# Tuning a minibinder against a lysozyme inhibitor

The binder covers a surface made mostly of β-strands on a lysozyme inhibitor from Dibbivirus, where nonpolar side chains lie among charged and polar ones. The 64-residue minibinder meets this surface with its first and third helices.

Target sequence: MKSIIAMSLAGLIGLCATESHAEDAMRLRCHVKACINADTRYERCEDDNKQRALVTDFGNQFAVKYETPATTMSPVLNVRQDGSSMAHFINGEKRFVFWRRGDGMAYAIIRASQQTAFIFSNCEVIN

Starting binder: MSEEEEKLIYEIIEDILMEKDYEVIEEKIKRLRKLAKEKGSKELKGSAFLNNGIFNFMKKEENQ

Predicted structure:
Amino acid sequence: MKSIIAMSLAGLIGLCATESHAEDAMRLRCHVKACINADTRYERCEDDNKQRALVTDFGNQFAVKYETPATTMSPVLNVRQDGSSMAHFINGEKRFVFWRRGDGMAYAIIRASQQTAFIFSNCEVIN
Amino acid sequence: MSEEEEKLIYEIIEDILMEKDYEVIEEKIKRLRKLAKEKGSKELKGSAFLNNGIFNFMKKEENQ
């Protein structure tokens, strides 16, 4: 049965040598310090000391897993003069801002068109 | 929402994350709120709420 996976081999190769990223990535468990939602106001941040997010920092990118099985991956970040890193991701009319503090211990995902933002900090390395 | 309004929204976010002077950021948020009121725009009002929330939180992070 089963040879449907043959086409995904090219897709896997196109994933940019993910083996190096996964094995060398810094993994952090961070507090969710801000959840801002203009429609529902501060939902889910009432208990931010108990809520944790898993951040995987690949150096030039980071991924966050919070609340859902889905993982949000930043684009390649640009390092700024103050040492922080930032990138914009544009998908149609939607623009996302990804940010990492210079010490690698705070991260943000801002979905401005959806009027939501998440800020993760107080991180602990858990490799 | 106009392209100028959208540019202002993202400009505020970038100013906050790049730790520009608080007064600069506050003035821009005031401009965004004024535009929201003048147009009766729920969308701009929500964007001002988001920007102000991010700003207030980032100020707390700096002062710890």

All structures and binding effects here are computed predictions, not experimental findings. Each variant is made from, and compared with, the best design so far, called the template. Mutations are always in the binder.

## E to D at position 6, G to K at position 53

Q: Is binding lost with these mutations?

A: Yes, predicted binding declines sharply. In the template, binder E6 on helix 1 has no steady partner, and G53 on helix 3 just grazes target I36. The variant cannot be placed reliably on the target, so its contacts offer no explanation.

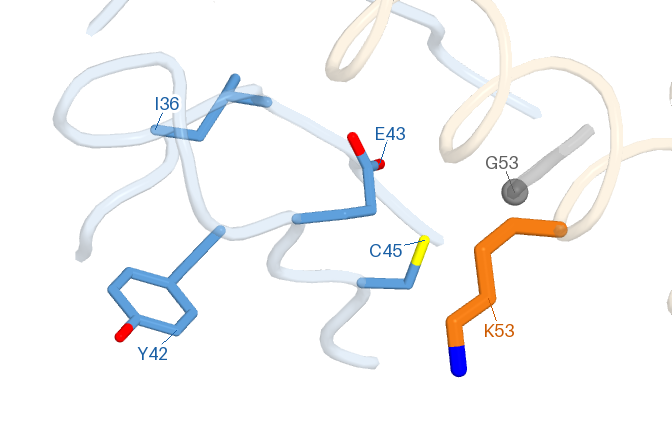
G to K at position 53 near target I36 and Y42, with the old side chain gray, the new one orange and target residues blue. The close-ups each come from a single predicted structure, whose polar contacts are dashed; some don't hold up in repeat predictions, and the text doesn't count them.

## F to L at position 49, G to A at position 53, E to L at position 61

Q: If these were the only differences from the template, would binding stay the same?

A: No, it is predicted to decrease greatly. Binder F49 rests against target I36, A38 and R41, while binder E61 forms a salt bridge with target R101. No dependable arrangement emerges for the variant. Losing the ring and the charge may outweigh anything alanine adds.

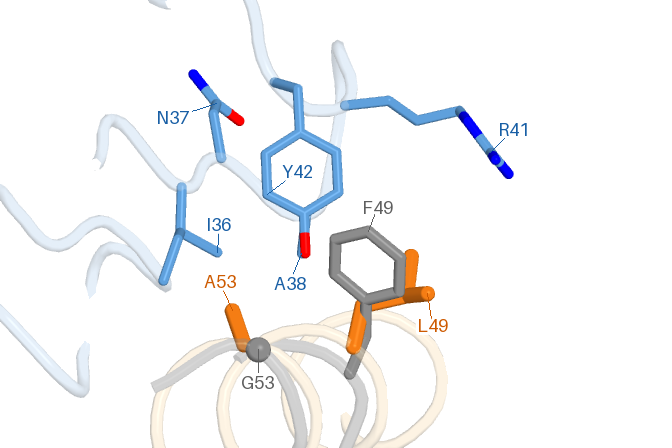
F to L at position 49 and G to A at position 53, overlaid on the template's pose near target I36, A38 and R41.

## F to R at position 49, G to K at position 53

Q: Which label fits this pair: beneficial, detrimental or neutral?

A: Beneficial, by a large predicted margin, and the variant becomes the template. Binder R49 gives up the ring's packing against target I36 and R41 but hydrogen-bonds to the backbone of A38. Binder K53 lies against target I36 and bonds to the backbone of N37. Long side chains tipped with hydrogen-bond donors seem to suit this stretch of accessible backbone.

Elsewhere, binder E6 replaces E14 as the salt-bridge partner of target R95, binder Y10 gains target H88, and binder M58 and E61 lose target W99 and R101, respectively. K53 also appears in the first variant, so its value apparently depends on the accompanying mutation.

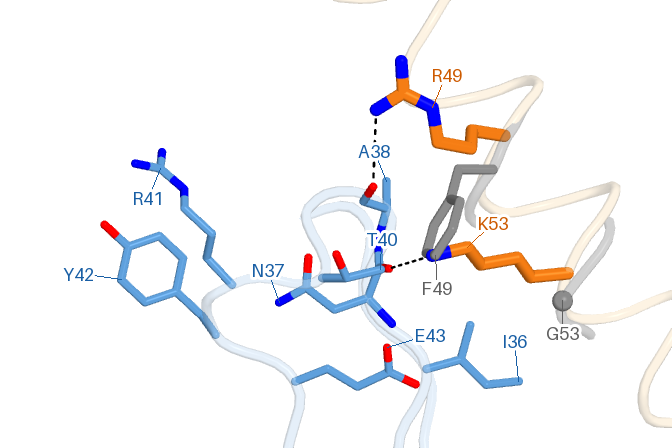
F to R at position 49 and G to K at position 53, beside target I36, N37 and A38.

## L to M at position 17, E to L at position 43, E to R at position 61

Q: In your view, is this variant a gain or a loss for binding?

A: Seemingly a large loss, as modelled. Binder M17 keeps target W99 but trades M86 for I119. Binder L43 loses a backbone hydrogen bond with target Q115, and binder R61 finds no steady partner. Although binder K53 gains a bond to target A38, binder E6 and Y10 stop packing against target R95, suggesting that helix 1 sits less well.

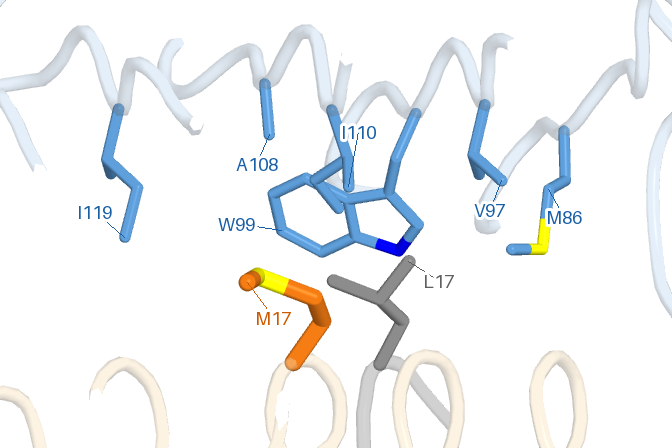
L to M at position 17, among target M86, W99 and I119.

## M to D at position 18, G to T at position 46

Q: Would this variant outcompete the template for the target?

A: No, it is expected to lose heavily. Binder D18 replaces methionine's packing against target R80 and D82 with a salt bridge to R80, and binder T46 settles against target Q115. These contacts may displace existing ones: binder E14 loses its bridge to target R80, and binder E43 its bond to target Q115. Binder Y10 also leaves target H88.

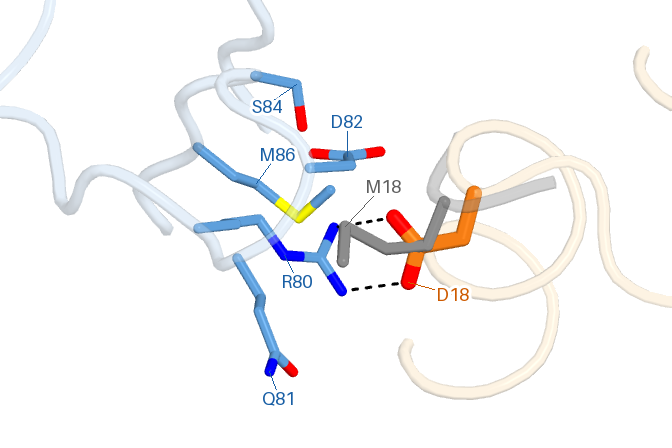
M to D at position 18, near target R80, D82 and M86.

## L to I at position 17, M to R at position 18

Q: Does binding suffer with these mutations?

A: Yes, predicted binding falls steeply, with no clear bound arrangement. In the template, binder L17 touches target M86 and W99, and binder M18 lies along target R80 and D82. Isoleucine branches closer to the backbone and may fit poorly, while arginine may repel target R80.

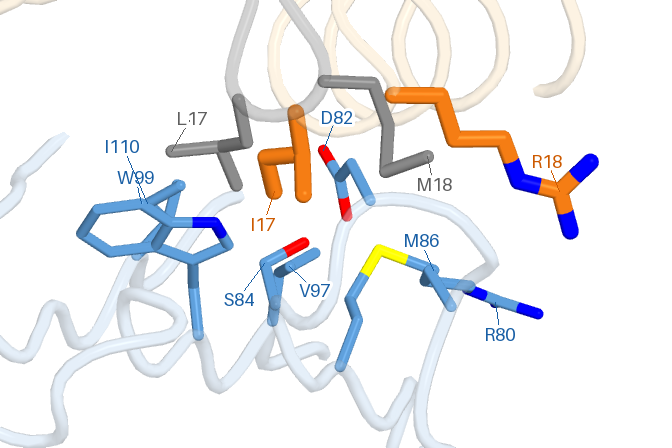
L to I at position 17 and M to R at position 18, near target R80, M86 and W99.

## L to T at position 50, I to L at position 54

Q: With only these two differences, would binding be unchanged?

A: No, computed binding would drop greatly. Binder L50 sits against target Q115 and T116, and binder I54 against target I110 and A117. The variant's placement is uncertain, but a smaller polar residue beside a differently branched one plausibly spoils the fit of helix 3.

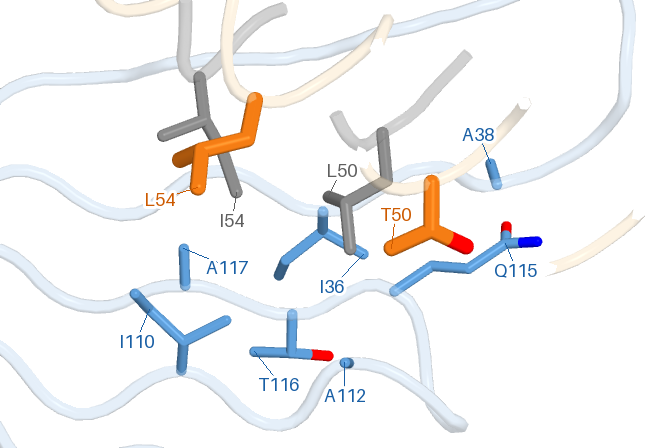
L to T at position 50 and I to L at position 54, near target I110, Q115, T116 and A117.

## Y to F at position 10, L to F at position 17, S to I at position 47

Q: Is this combination beneficial, detrimental or neutral?

A: Beneficial in the prediction, and all three mutations enter the template. Binder F17 keeps target M86 and W99 and also reaches A108 and I110. Binder I47 rests on target A112, whereas serine only brushes target Q115. Binder F10 releases target A112 but retains H88, R95 and V97.

Binder M1 also gains target R95, while binder E43 loses its bond to target Q115. Fuller coverage of the nonpolar surface probably explains the gain, though no single mutation can take the credit.

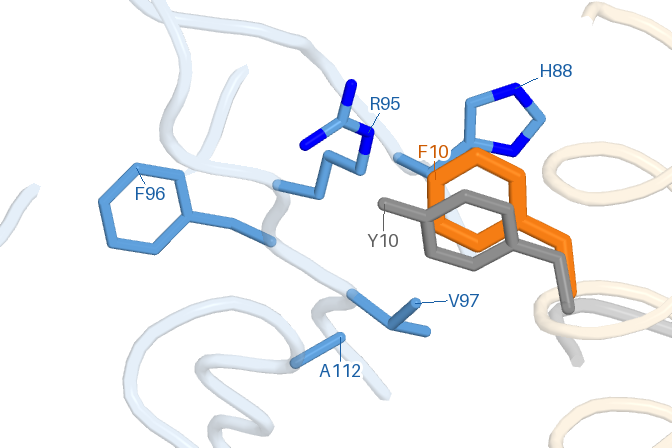
Y to F at position 10, beside target H88, R95 and V97.

## F to M at position 17, L to G at position 50

Q: Would you call this variant a gain or a loss?

A: Apparently a large loss of predicted binding, with no trustworthy placement. Methionine lacks the broad ring that spans target M86, W99, A108 and I110. Glycine leaves no side chain to meet target Q115 and T116, and it may also loosen helix 3.

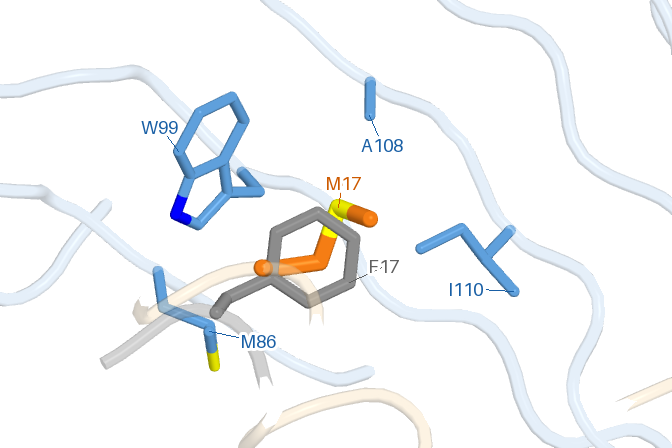
F to M at position 17, among target M86, W99, A108 and I110.

## I to V at position 13, E to K at position 43

Q: Would this variant beat the template to the target?

A: No, it is predicted to lose. Binder V13 keeps isoleucine's partners, target V97 and I110, with one carbon fewer. Binder E43 forms a salt bridge with target R95 in this template, whereas lysine only skims target E93 and Q115. Binder M1 also leaves target R95. The charge reversal is a plausible cause, though thinner packing may contribute.

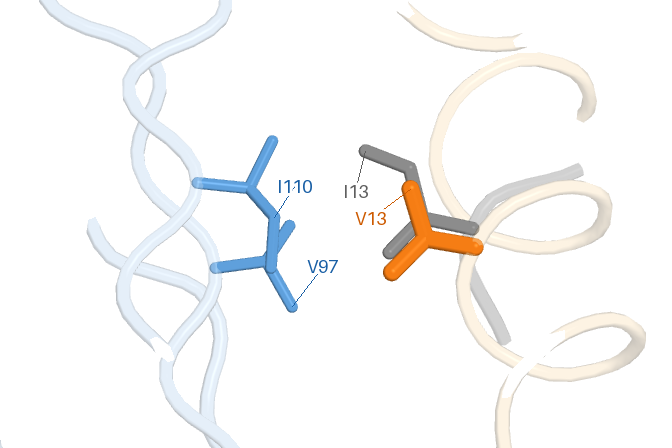
I to V at position 13, beside target V97 and I110.

## I to V at position 13, F to L at position 17, L to F at position 50

Q: Is binding lost with these three mutations?

A: Yes, modelled binding declines greatly, and the variant finds no convincing seat. Both helix 1 mutations shrink side chains that meet target I110, while phenylalanine adds bulk where leucine fits against target Q115 and T116. A gap at one site, crowding at the other, or both could be responsible.

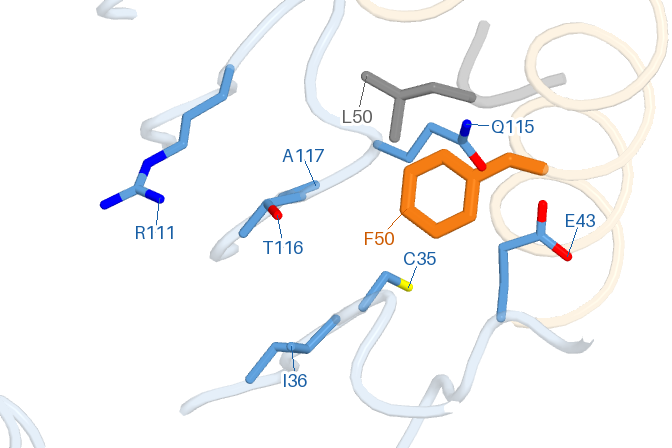
L to F at position 50, near target I36, Q115 and T116.

## I to W at position 47, K to V at position 53

Q: If nothing else changed, would binding hold steady?

A: No, it is expected to decrease sharply. In the template, binder K53 lies against target I36 and A38 and bonds to the backbone of N37, A38 and T40. Valine's side chain cannot make those bonds, and tryptophan may be too large beside target A112. The variant yields no reliable complex to check either idea.

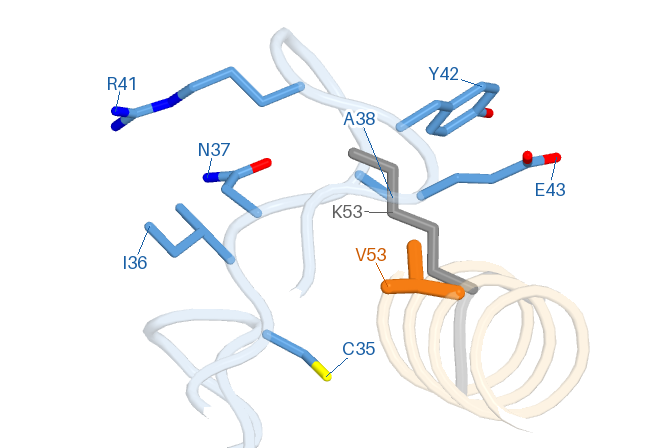
K to V at position 53, near target I36, N37 and A38.

## E to W at position 43, F to M at position 57

Q: Beneficial, detrimental or neutral: which describes this pair?

A: Strongly detrimental to predicted binding, leaving the bound position unresolved. Tryptophan cannot keep glutamate's salt bridge with target R95. Methionine replaces a ring that covers target K33, A34, I36 and I119, so helix 3 may lose support at both ends.

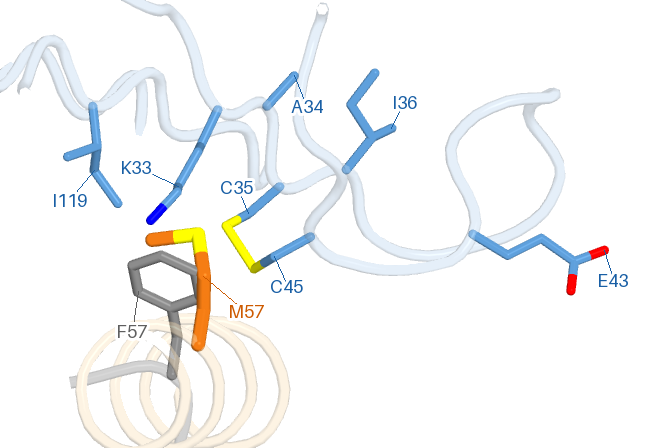
F to M at position 57, near target K33, A34, I36 and I119.

## E to D at position 6, N to V at position 51

Q: Do you see this variant as a gain or a loss for binding?

A: Seemingly a gain, as computed, and it becomes the template. Binder D6 keeps glutamate's packing and salt bridge with target R95 and adds I90. Binder position 51 has no steady target contact before or after, so any effect there is probably indirect. The shorter acid may fit more snugly, but it also appears in the poorly faring first variant and is never tested alone.

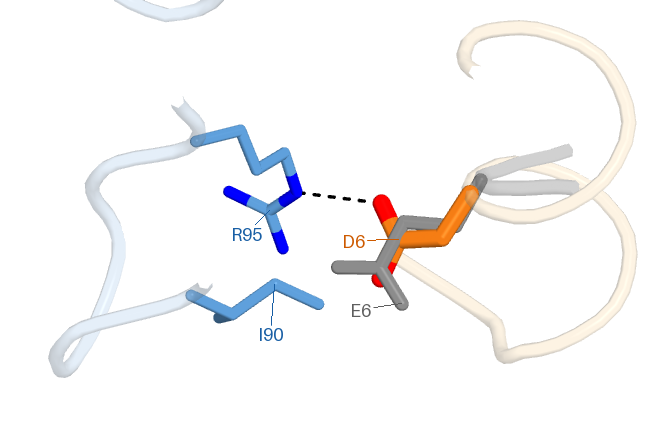
E to D at position 6, beside target I90 and R95.

## M to D at position 1, I to Y at position 54

Q: Would this variant win against the template in competition for the target?

A: No, it is predicted to lose by far. Binder M1, just ahead of helix 1, leans on target R95, and binder I54 fits against target I110 and A117. The variant's contacts are uncertain, but tyrosine may be too bulky and polar for the latter site.

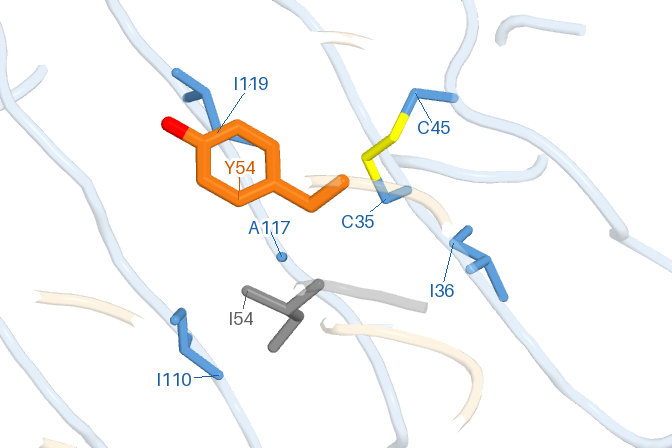
I to Y at position 54, near target I110, A117 and I119.

## I to L at position 13, M to V at position 18

Q: Do these mutations cost any binding?

A: No, predicted binding is roughly preserved, and the template stays. Binder L13 meets target V97 and I110, as isoleucine does. Binder V18 keeps target R80 and exchanges D82 for M86. Both sites appear to tolerate these modest nonpolar swaps.

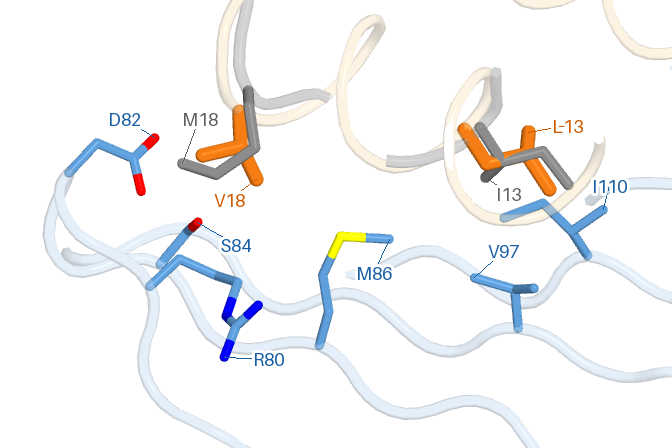
M to V at position 18 and I to L at position 13, near target R80, M86, V97 and I110.

## F to Q at position 17, K to V at position 53, F to H at position 57

Q: Were these the only changes, would binding remain the same?

A: No, computed binding would fall greatly, with no credible docking. Glutamine and histidine bring polarity where phenylalanines cover largely nonpolar patches around target W99 and I119. Valine also removes lysine's bonds to the backbone of target N37 and T40. Any of these could contribute.

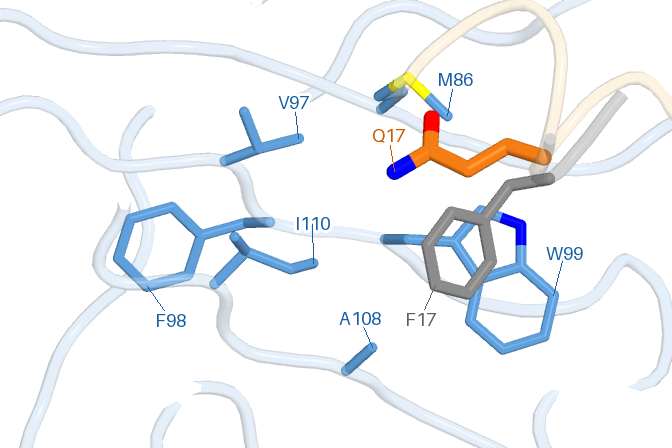
F to Q at position 17, overlaid on the template's pose near target M86, W99 and I110.

## M to L at position 18, S to D at position 41

Q: Would you label this pair beneficial, detrimental or neutral?

A: About neutral for predicted binding, so neither mutation is kept. Binder L18 stays against target R80 and swaps D82 for M86, just as valine does. Binder position 41 lies in a loop and makes no steady target contact with either side chain.

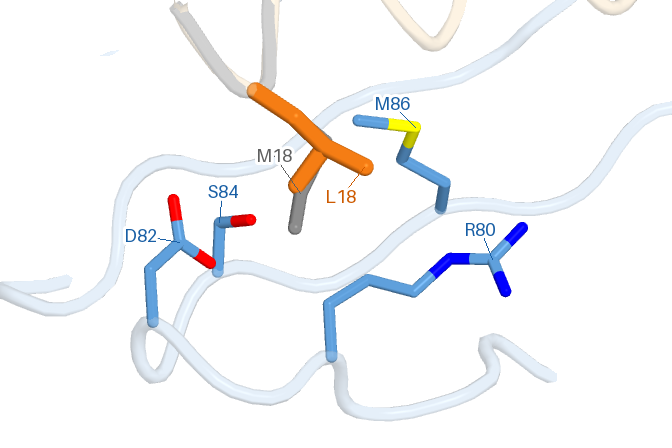
M to L at position 18, near target R80, D82 and M86.

## The resulting design

The best design is the template formed by E to D at position 6 and N to V at position 51. It also carries F10, F17, I47, R49 and K53. It is predicted to bind far better than the starting design, and its interface is modelled with confidence.

Final binder: MSEEEDKLIFEIIEDIFMEKDYEVIEEKIKRLRKLAKEKGSKELKGIARLVNKIFNFMKKEENQ

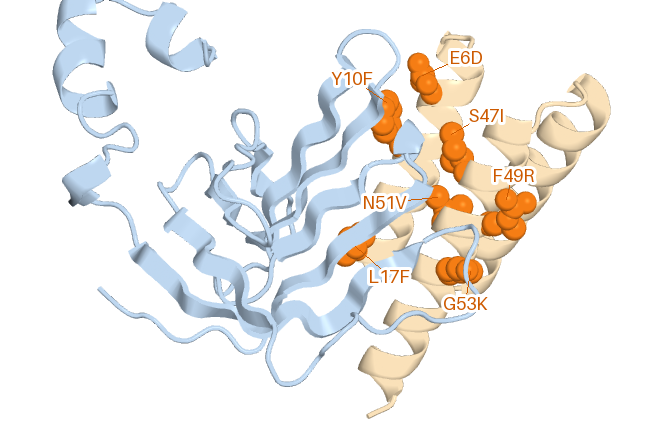
The whole final complex, with the target pale blue, the binder pale orange and side chains that differ from the start as orange spheres.

## What this target wants from a binder

Because the mutations come in groups, preferences at single positions are inferences.

On helix 1, the predictions favor phenylalanine at position 10, over target H88, I90, R95 and V97, and at position 17, over target M86, W99, A108 and I110. Binder position 13 accepts isoleucine or leucine, and position 18 accepts methionine, valine or leucine. Acids at binder positions 6 and 14 pair with target R95 and R80, respectively.

On helix 3, they favor long, positively charged donors, R49 and K53, that reach the backbone of target N37, A38 and T40. Binder R49 also pairs with target D39. Binder I47, L50, I54 and F57 form a nonpolar ridge against target residues including I36, I110, A112 and I119.

The predictions disfavor variants that give up the ring at binder position 17 or 57, reshape L50 or I54, replace K53 with valine, put a charge at position 18, or remove the acid at position 43.